# Designing a Minibinder Against the Glycerol-3-Phosphate Responsive Antiterminator

The target is the glycerol-3-phosphate responsive antiterminator from Bacillota, possibly a single domain of it.

Target sequence: MPTSKIVGNQPIVPAPRNSEHFRLALSSTPANSVIALFGDINELPTLVAEASKWRKRLIIHFDLCDGLGKDRAGLKLVAKLGVTAVVTTKAQLVRLAQEEGILVIQRLFLVDSESLRTGLNLLKHTRPDMLEVLPAVVPAPIIANLLTQTRLPVMAGGLLSTRDEVLRVLKSGVTAVSTSRPELWSINEV

Starting binder sequence, 65 residues: MKKFKNPLEAAEELEKLVKEAYREMFGGELSEEAVSKVADLILAKKDAIKNPAEALEAIKEFFGI

In silico complex, binder last:
Amino acid sequence: MPTSKIVGNQPIVPAPRNSEHFRLALSSTPANSVIALFGDINELPTLVAEASKWRKRLIIHFDLCDGLGKDRAGLKLVAKLGVTAVVTTKAQLVRLAQEEGILVIQRLFLVDSESLRTGLNLLKHTRPDMLEVLPAVVPAPIIANLLTQTRLPVMAGGLLSTRDEVLRVLKSGVTAVSTSRPELWSINEV
Amino acid sequence: MKKFKNPLEAAEELEKLVKEAYREMFGGELSEEAVSKVADLILAKKDAIKNPAEALEAIKEFFGI
């Protein structure tokens, strides 16, 4: 498996939607990084401390964190709290986050050739550290085109429900897959 | 809690939710073709989406939210 500075060398990146699943992802999976898809500004110090206890990278979905300003001030706060990586769909936040020393996964929505063109055009103005494409079941030729055109590490997420789907997506050339389903976090076969 | 009367009504609710989620996440509009394609992908993965709450959950899973 290729190694990424954000997600390491594990093919599954847990993306829990609640604190119970977050603790499970930290304590009971081989993952190097965990994406929190939940929480508000007041929970951030606790999430950071818990991830640090297990020596895993906390990645927060910046856009979903309630109470957090979606601007440079919000980015400065999460950096001060010890967050080193974020996920965002907002192109305008990519450079701002990087200027604060935060690694950025930019989410793109890719369902057809038109959405691919739109995503590639957006990337002419942003250079994130990693891409996350949704949905995860994007055809392999589209993934290959994205990898070739951008030369960025790519992960895939969204609507993964079976082990076979995870394995198929990993064979497409993505660095990793993300999933909120705990039953998929322990797939160790490559 | 009201169930959808037929698969067409479920598909229409999914398309509405796709448009709303995309707009919130990206600030723009998907083409109607792309909206329909996403709804079809979700329906292909589910036995049935019987009510609006199930439709909303499927959308959240699709968009990772």

Every structure and every binding outcome in these notes is a computed estimate, not a measurement, and would need experiments to confirm it.

## E24I/K37R/V38Q/K60E

Binding affinity following E24I/K37R/V38Q/K60E turned out lower in the predictions, so the incumbent stayed as it was. In the incumbent, E24 on helix 1 made a backbone H-bond to the target's K90. On helix 2, the K37 side chain H-bonded to the backbone of target V111, and V38 packed against target F109 and V111. K60 on helix 3 had only slight contact with target R17. The mutant's pose was too uncertain to read new contacts. One likely factor was V38Q, which put a polar side chain where a hydrophobic one had packed.

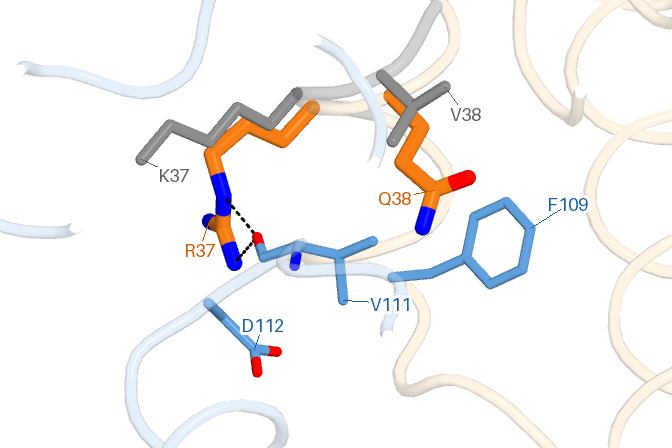
Close-up of K37R and V38Q, with old side chains in gray, new ones in orange and the target's F109, V111 and D112 in blue. Each close-up shows one of several predicted models, with close polar atoms joined by dashes; the text counts only contacts that most of the models share.

## E61D/I65L

Let's talk about E61D/I65L. It was predicted to leave binding about the same, and neither substitution was carried forward. E61, on helix 3, had formed a salt bridge with the target's R181. D61 kept that bridge, added one to target R17, and gained a backbone-to-backbone H-bond with target L159. At the C-terminal end, L65 still packed on target L64 and picked up a backbone H-bond to R17. The acid was conserved, which probably explains why little was lost, but the contacts don't show why the additions brought no gain.

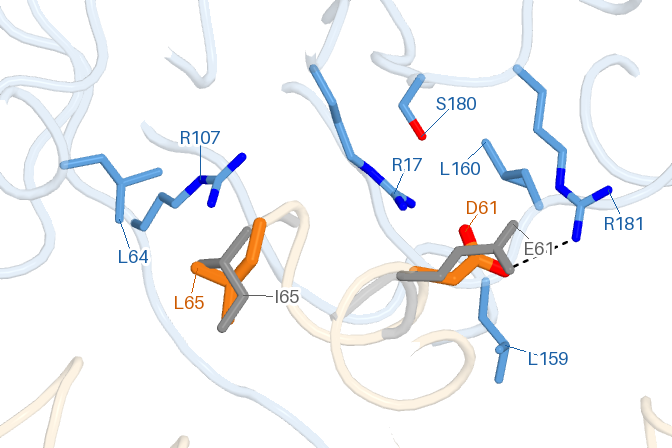
Close-up of E61D and I65L beside the target's R17, L64, R107, L159, L160, S180 and R181.

## Y22F/M25N

Quick pass on Y22F/M25N: it seemed binding-neutral in the predictions, and the incumbent was retained. Both positions lie on helix 1. F22 packed on the target's F109 just as Y22 had, presumably because the aromatic ring was what mattered there. M25 had packed on target T89 and made backbone H-bonds to T89 and K90; N25 kept only faint contact with target L64 and T89. The neighboring E24 also lost its backbone H-bond to K90. Why those losses cost so little isn't clear from the contacts.

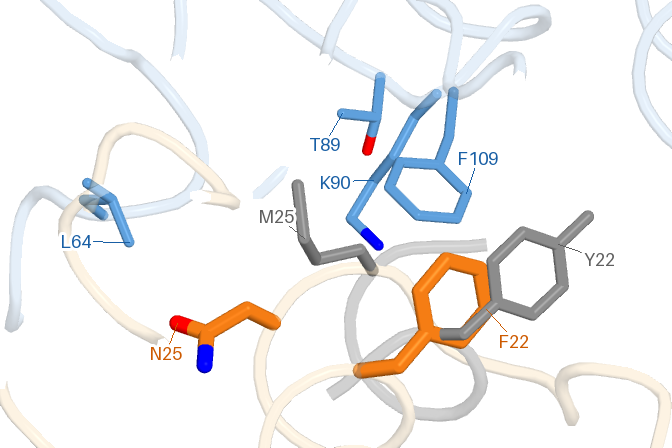
Close-up of Y22F and M25N with the target's L64, T89, K90 and F109.

## E61L/I65V

Binding affinity following E61L/I65V turned out lower by prediction, and the incumbent was unchanged. E61 had held its salt bridge with the target's R181, while I65 had packed on target L64. The model couldn't place the mutant reliably, so the replacement contacts are unknown. Leucine carries no charge and can't form a salt bridge with R181, a plausible reason for the drop. The pair was tested together, however, so the share owed to I65V stayed open.

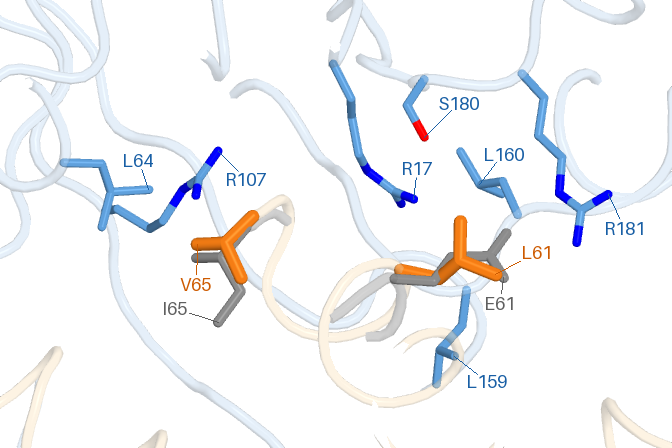
Close-up of E61L and I65V near the target's R17, L64, R107, L159, L160, S180 and R181.

## K45R/F63S

Let's talk about K45R/F63S. It was predicted to hurt binding, and the incumbent kept its place. K45, on helix 2, had a full set of contacts: a salt bridge with the target's E165, H-bonds to S161 and to the backbone of L159, and packing on L159. F63, on helix 3, packed on target F109 and made a backbone H-bond to R107. No trustworthy pose emerged for the mutant. Arginine preserved the positive charge, whereas serine gave up a large aromatic side chain, so F63S may have been the costlier change.

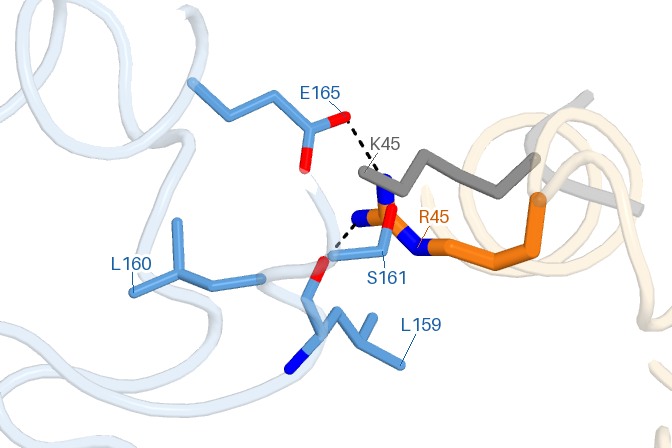
Close-up of K45R with the target's L159, L160, S161 and E165.

## M25N/K37E

Quick pass on M25N/K37E: it seemed to hurt binding, as modelled, and nothing was carried forward. M25 had supplied packing on the target's T89 and backbone H-bonds to T89 and K90. K37 had packed on target V111 and H-bonded to its backbone. The new contacts couldn't be resolved. M25N had been tolerated beside Y22F, so suspicion falls on K37E, which reversed the charge at a position close to the target's acidic D112.

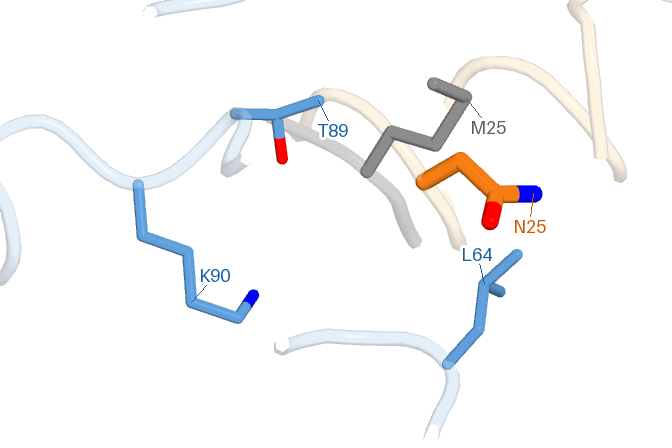
Close-up of M25N with the target's L64, T89 and K90.

## F26K/K46Y/E61Y/F62Y

Binding affinity following F26K/K46Y/E61Y/F62Y turned out much lower in the predictions, leaving the incumbent in place. F26, on helix 1, had packed on the target's T89 and F109. K46, in a loop, sat near target R181, a like charge. E61 formed the salt bridge with R181, and F62 on helix 3 packed on target F109, P135 and L159. The mutant had no dependable pose. F26K probably hurt by placing a charge in a hydrophobic contact, though four simultaneous changes can't be separated.

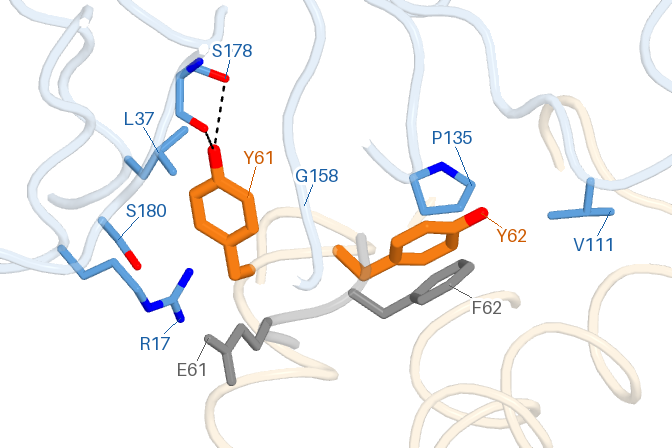
Close-up of E61Y and F62Y with the target's R17, L37, V111, P135, G158, S178 and S180.

## M25F/K45V

Let's talk about M25F/K45V. It was predicted to hurt binding, and the incumbent stood. M25 had contacted the target's T89 and K90, largely through its backbone, while K45 linked to target L159, S161 and E165. The mutant's own contacts were too uncertain to describe. Valine has neither charge nor H-bonding groups in its side chain, so K45V likely gave up the salt bridge with E165. Whether M25F added to the damage is unknown.

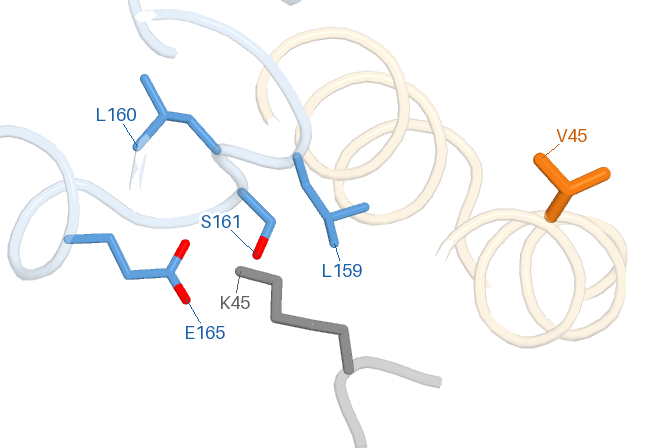
Close-up of K45V, laid onto the earlier design's pose, with the target's L159, L160, S161 and E165.

## Y22R/E24K/E57R/F63Q

Quick pass on Y22R/E24K/E57R/F63Q: it seemed to hurt binding badly, according to the model, and the incumbent was kept. Y22 and F63 had both packed on the target's F109, with F63 also making a backbone H-bond to R107. E24 had its backbone H-bond to target K90, and E57, on helix 3, formed a salt bridge with target R17. No new contact could be assigned. E57R would have set positive charge against positive charge at R17, one probable contributor among four.

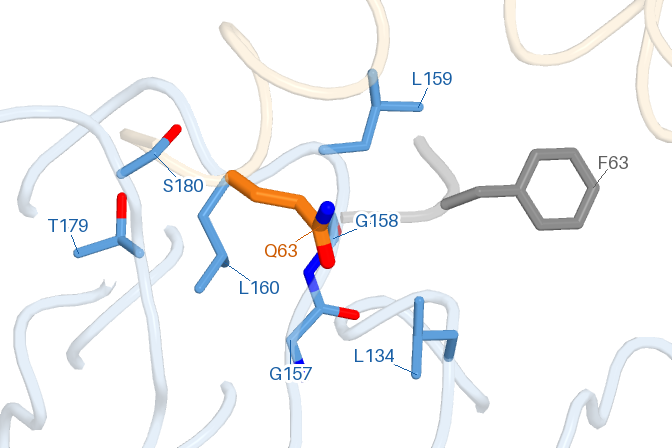
Close-up of F63Q, laid onto the earlier design's pose, with the target's L134, G157, G158, L159, L160, T179 and S180.

## Y22F/V38Y/K45H/E57A

Binding affinity following Y22F/V38Y/K45H/E57A turned out far lower by computation, so none of the four was adopted. Y22 had packed on the target's F109, V38 on F109 and V111. K45 had bridged to target E165 and also contacted L159 and S161, and E57 had paired with target R17. The mutant couldn't be placed with confidence. Y22F had been tolerated earlier, so the other three are likelier causes; E57A, for one, removed the charge that paired with R17.

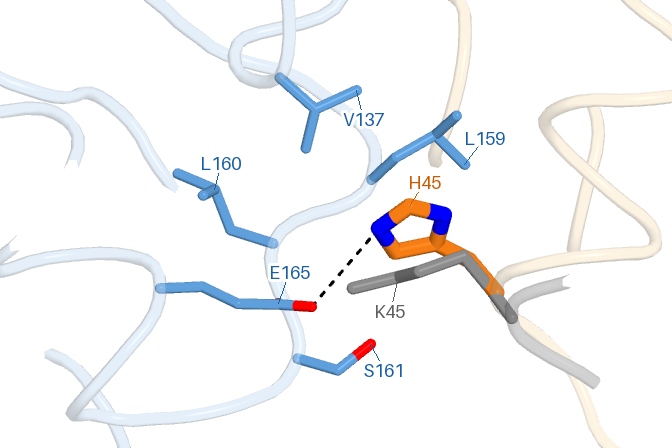
Close-up of K45H with the target's V137, L159, L160, S161 and E165.

## K37S/F62M

Let's talk about K37S/F62M. It was predicted to help binding, and the mutant became the new incumbent, carrying both substitutions. S37 made no lasting contact with the target, giving up K37's packing and H-bond at V111. M62 packed on the same target residues as F62 had: F109, P135 and L159. Elsewhere, F26 newly packed on target R107 and L108, and L41 on V137. Methionine is also hydrophobic, which probably let it keep the packing, but the pair's separate effects weren't isolated.

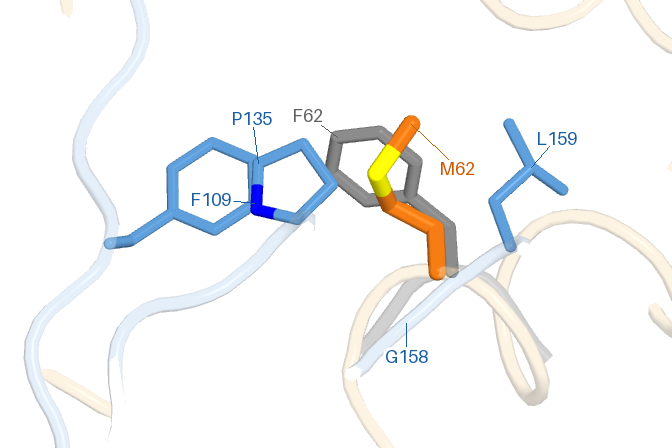
Close-up of F62M with the target's F109, P135, G158 and L159.

## E61D/G64I

Quick pass on E61D/G64I: it seemed to help binding, as predicted, and both substitutions joined the incumbent. D61 retained the salt bridge with the target's R181 and the backbone-to-backbone H-bond with L159, and added a salt bridge with R17. I64, near the end of helix 3, kept G64's backbone H-bond to target R107 and newly packed on L37. L41 gained packing on target L159, and I65 exchanged L64 for A15 and L37; M25 stopped packing on T89. The hydrophobic side chain that glycine lacked may have helped, since E61D had looked neutral alongside I65L.

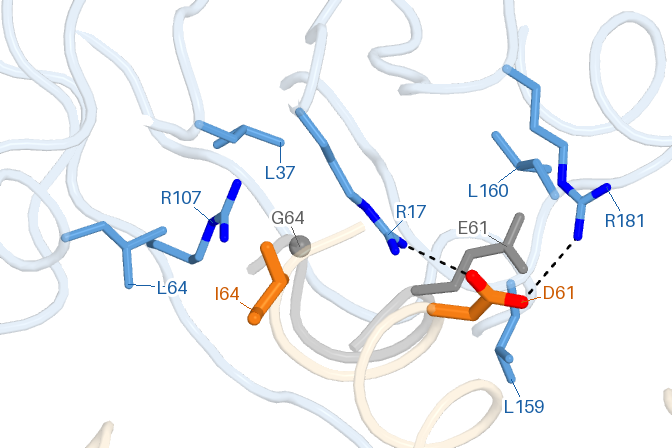
Close-up of E61D and G64I with the target's R17, L37, L64, R107, L159, L160 and R181.

## E33K/V38A/L41I/I65V

Binding affinity following E33K/V38A/L41I/I65V turned out higher in the predictions, and all four entered the incumbent. On helix 2, K33 came into slight contact with the target's D112, where E33 had made none. A38 still packed on target F109 but not V111, and I41 packed on V111 instead of V137 and L159. V65 kept its backbone H-bonds to target R17 and S180 with fewer packing partners, G157 and T179. S37 now packed on V111. D61 lost its bridge to R17 but gained packing and a side-chain H-bond to the backbone at L159. These mixed gains and losses don't clearly explain the improvement.

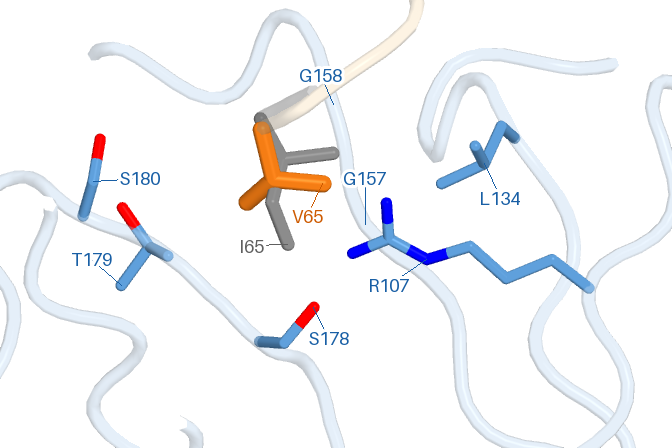
Close-up of I65V with the target's R107, L134, G157, G158, S178, T179 and S180.

## F26Y/D61F

Let's talk about F26Y/D61F. It was predicted to hurt binding severely, and the incumbent was untouched. Y26 still packed on the target's T89 and F109 but lost R107 and L108. F61 packed on target R17, while D61's salt bridge with R181 and its contacts with L159 disappeared. Backbone H-bonds from E24 to K90 and from M25 to T89 went too. Swapping an acid for a neutral aromatic beside R181 was probably costly, though F26Y may have contributed.

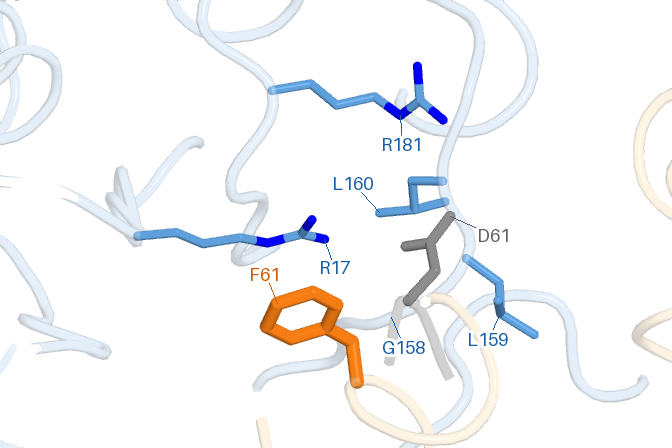
Close-up of D61F with the target's R17, G158, L159, L160 and R181.

## F26Y/S31V/M62H/F63W

Quick pass on F26Y/S31V/M62H/F63W: it seemed to hurt binding greatly in the model, and the incumbent held. F26 had packed on the target's T89, R107, L108 and F109. S31, in the loop after helix 1, had only slight contact with target E114. M62 had packed on F109, P135 and L159, and F63 on F109. The resulting pose was unreliable. M62H put a more polar side chain into a hydrophobic contact, a possible cause among several.

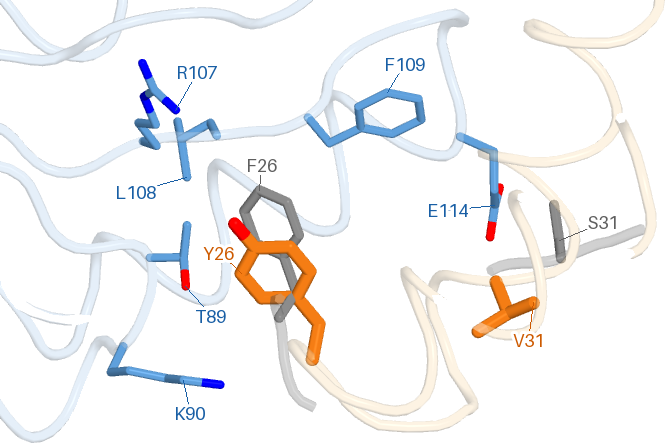
Close-up of F26Y and S31V, laid onto the earlier design's pose, with the target's T89, K90, R107, L108, F109 and E114.

## Y22D/I41F/E57K/I64T

Binding affinity following Y22D/I41F/E57K/I64T turned out far lower, again by prediction, and nothing was carried forward. D22 lost Y22's packing on the target's F109, and K57 lost E57's salt bridge with R17. F41 added packing on target P135 and V137 while keeping V111. T64 H-bonded to R17 but lost I64's packing on L37 and backbone H-bond to R107. S37 gained contacts with D112 and V65 with L134, while E24 and M25 lost their backbone H-bonds to T89 and K90. Having lysine face R17, like charge to like, probably counted against the mutant.

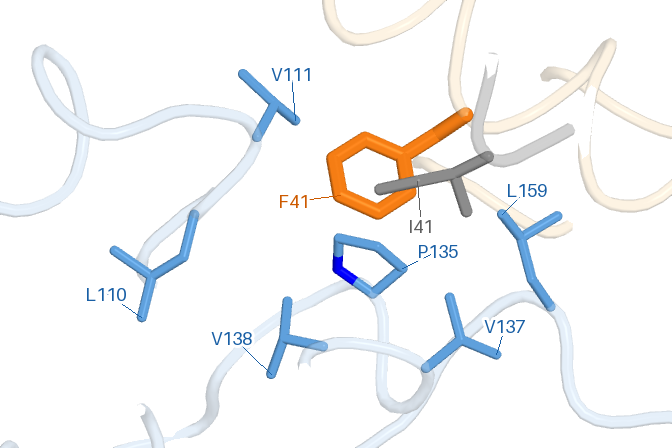
Close-up of I41F with the target's L110, V111, P135, V137, V138 and L159.

## The Final Design

The last incumbent was the best design overall, predicted to bind far better than the starting one. It carried E33K, K37S, V38A, L41I, E61D, F62M, G64I and I65V.

Final binder sequence: MKKFKNPLEAAEELEKLVKEAYREMFGGELSEKAVSSAADIILAKKDAIKNPAEALEAIKDMFIV

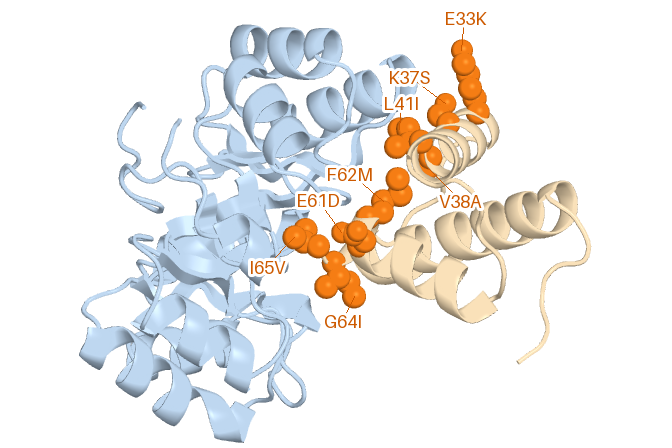
The whole final complex, with the target in pale blue, the binder in pale orange and the side chains that differ from the start as orange spheres.

## What This Target Wants From a Binder

The predictions favored a hydrophobic center around the target's F109, with charged contacts around it. No substitution was tested alone, so each lesson is provisional.

Around F109, the best design used Y22, F26, L30, A38, M62 and F63. Position 22 accepted phenylalanine without a predicted change, but mutants with arginine or aspartate there fared far worse. Every replacement tried at F26 and F63 appeared in a losing mutant, so keeping both phenylalanines is the safer choice. Position 62 favored methionine over tyrosine or histidine, and position 38 favored small, hydrophobic alanine over glutamine or tyrosine.

Charge mattered at three positions. K45 faced the target's E165, and arginine, valine and histidine all came with losses. E57 faced R17, and mutants with alanine, arginine or lysine there did much worse. Position 61 needed an acid near R181: aspartate did well, while leucine, tyrosine and phenylalanine accompanied losses.

At the edges, serine at 37 and isoleucine at 64 belonged to improved designs. Position 65 tolerated leucine, and valine there appeared in both a losing and a winning mutant, so its partners probably mattered more. The main things to avoid are polar or charged side chains facing F109, and positive or neutral ones where R17 and R181 call for an acid.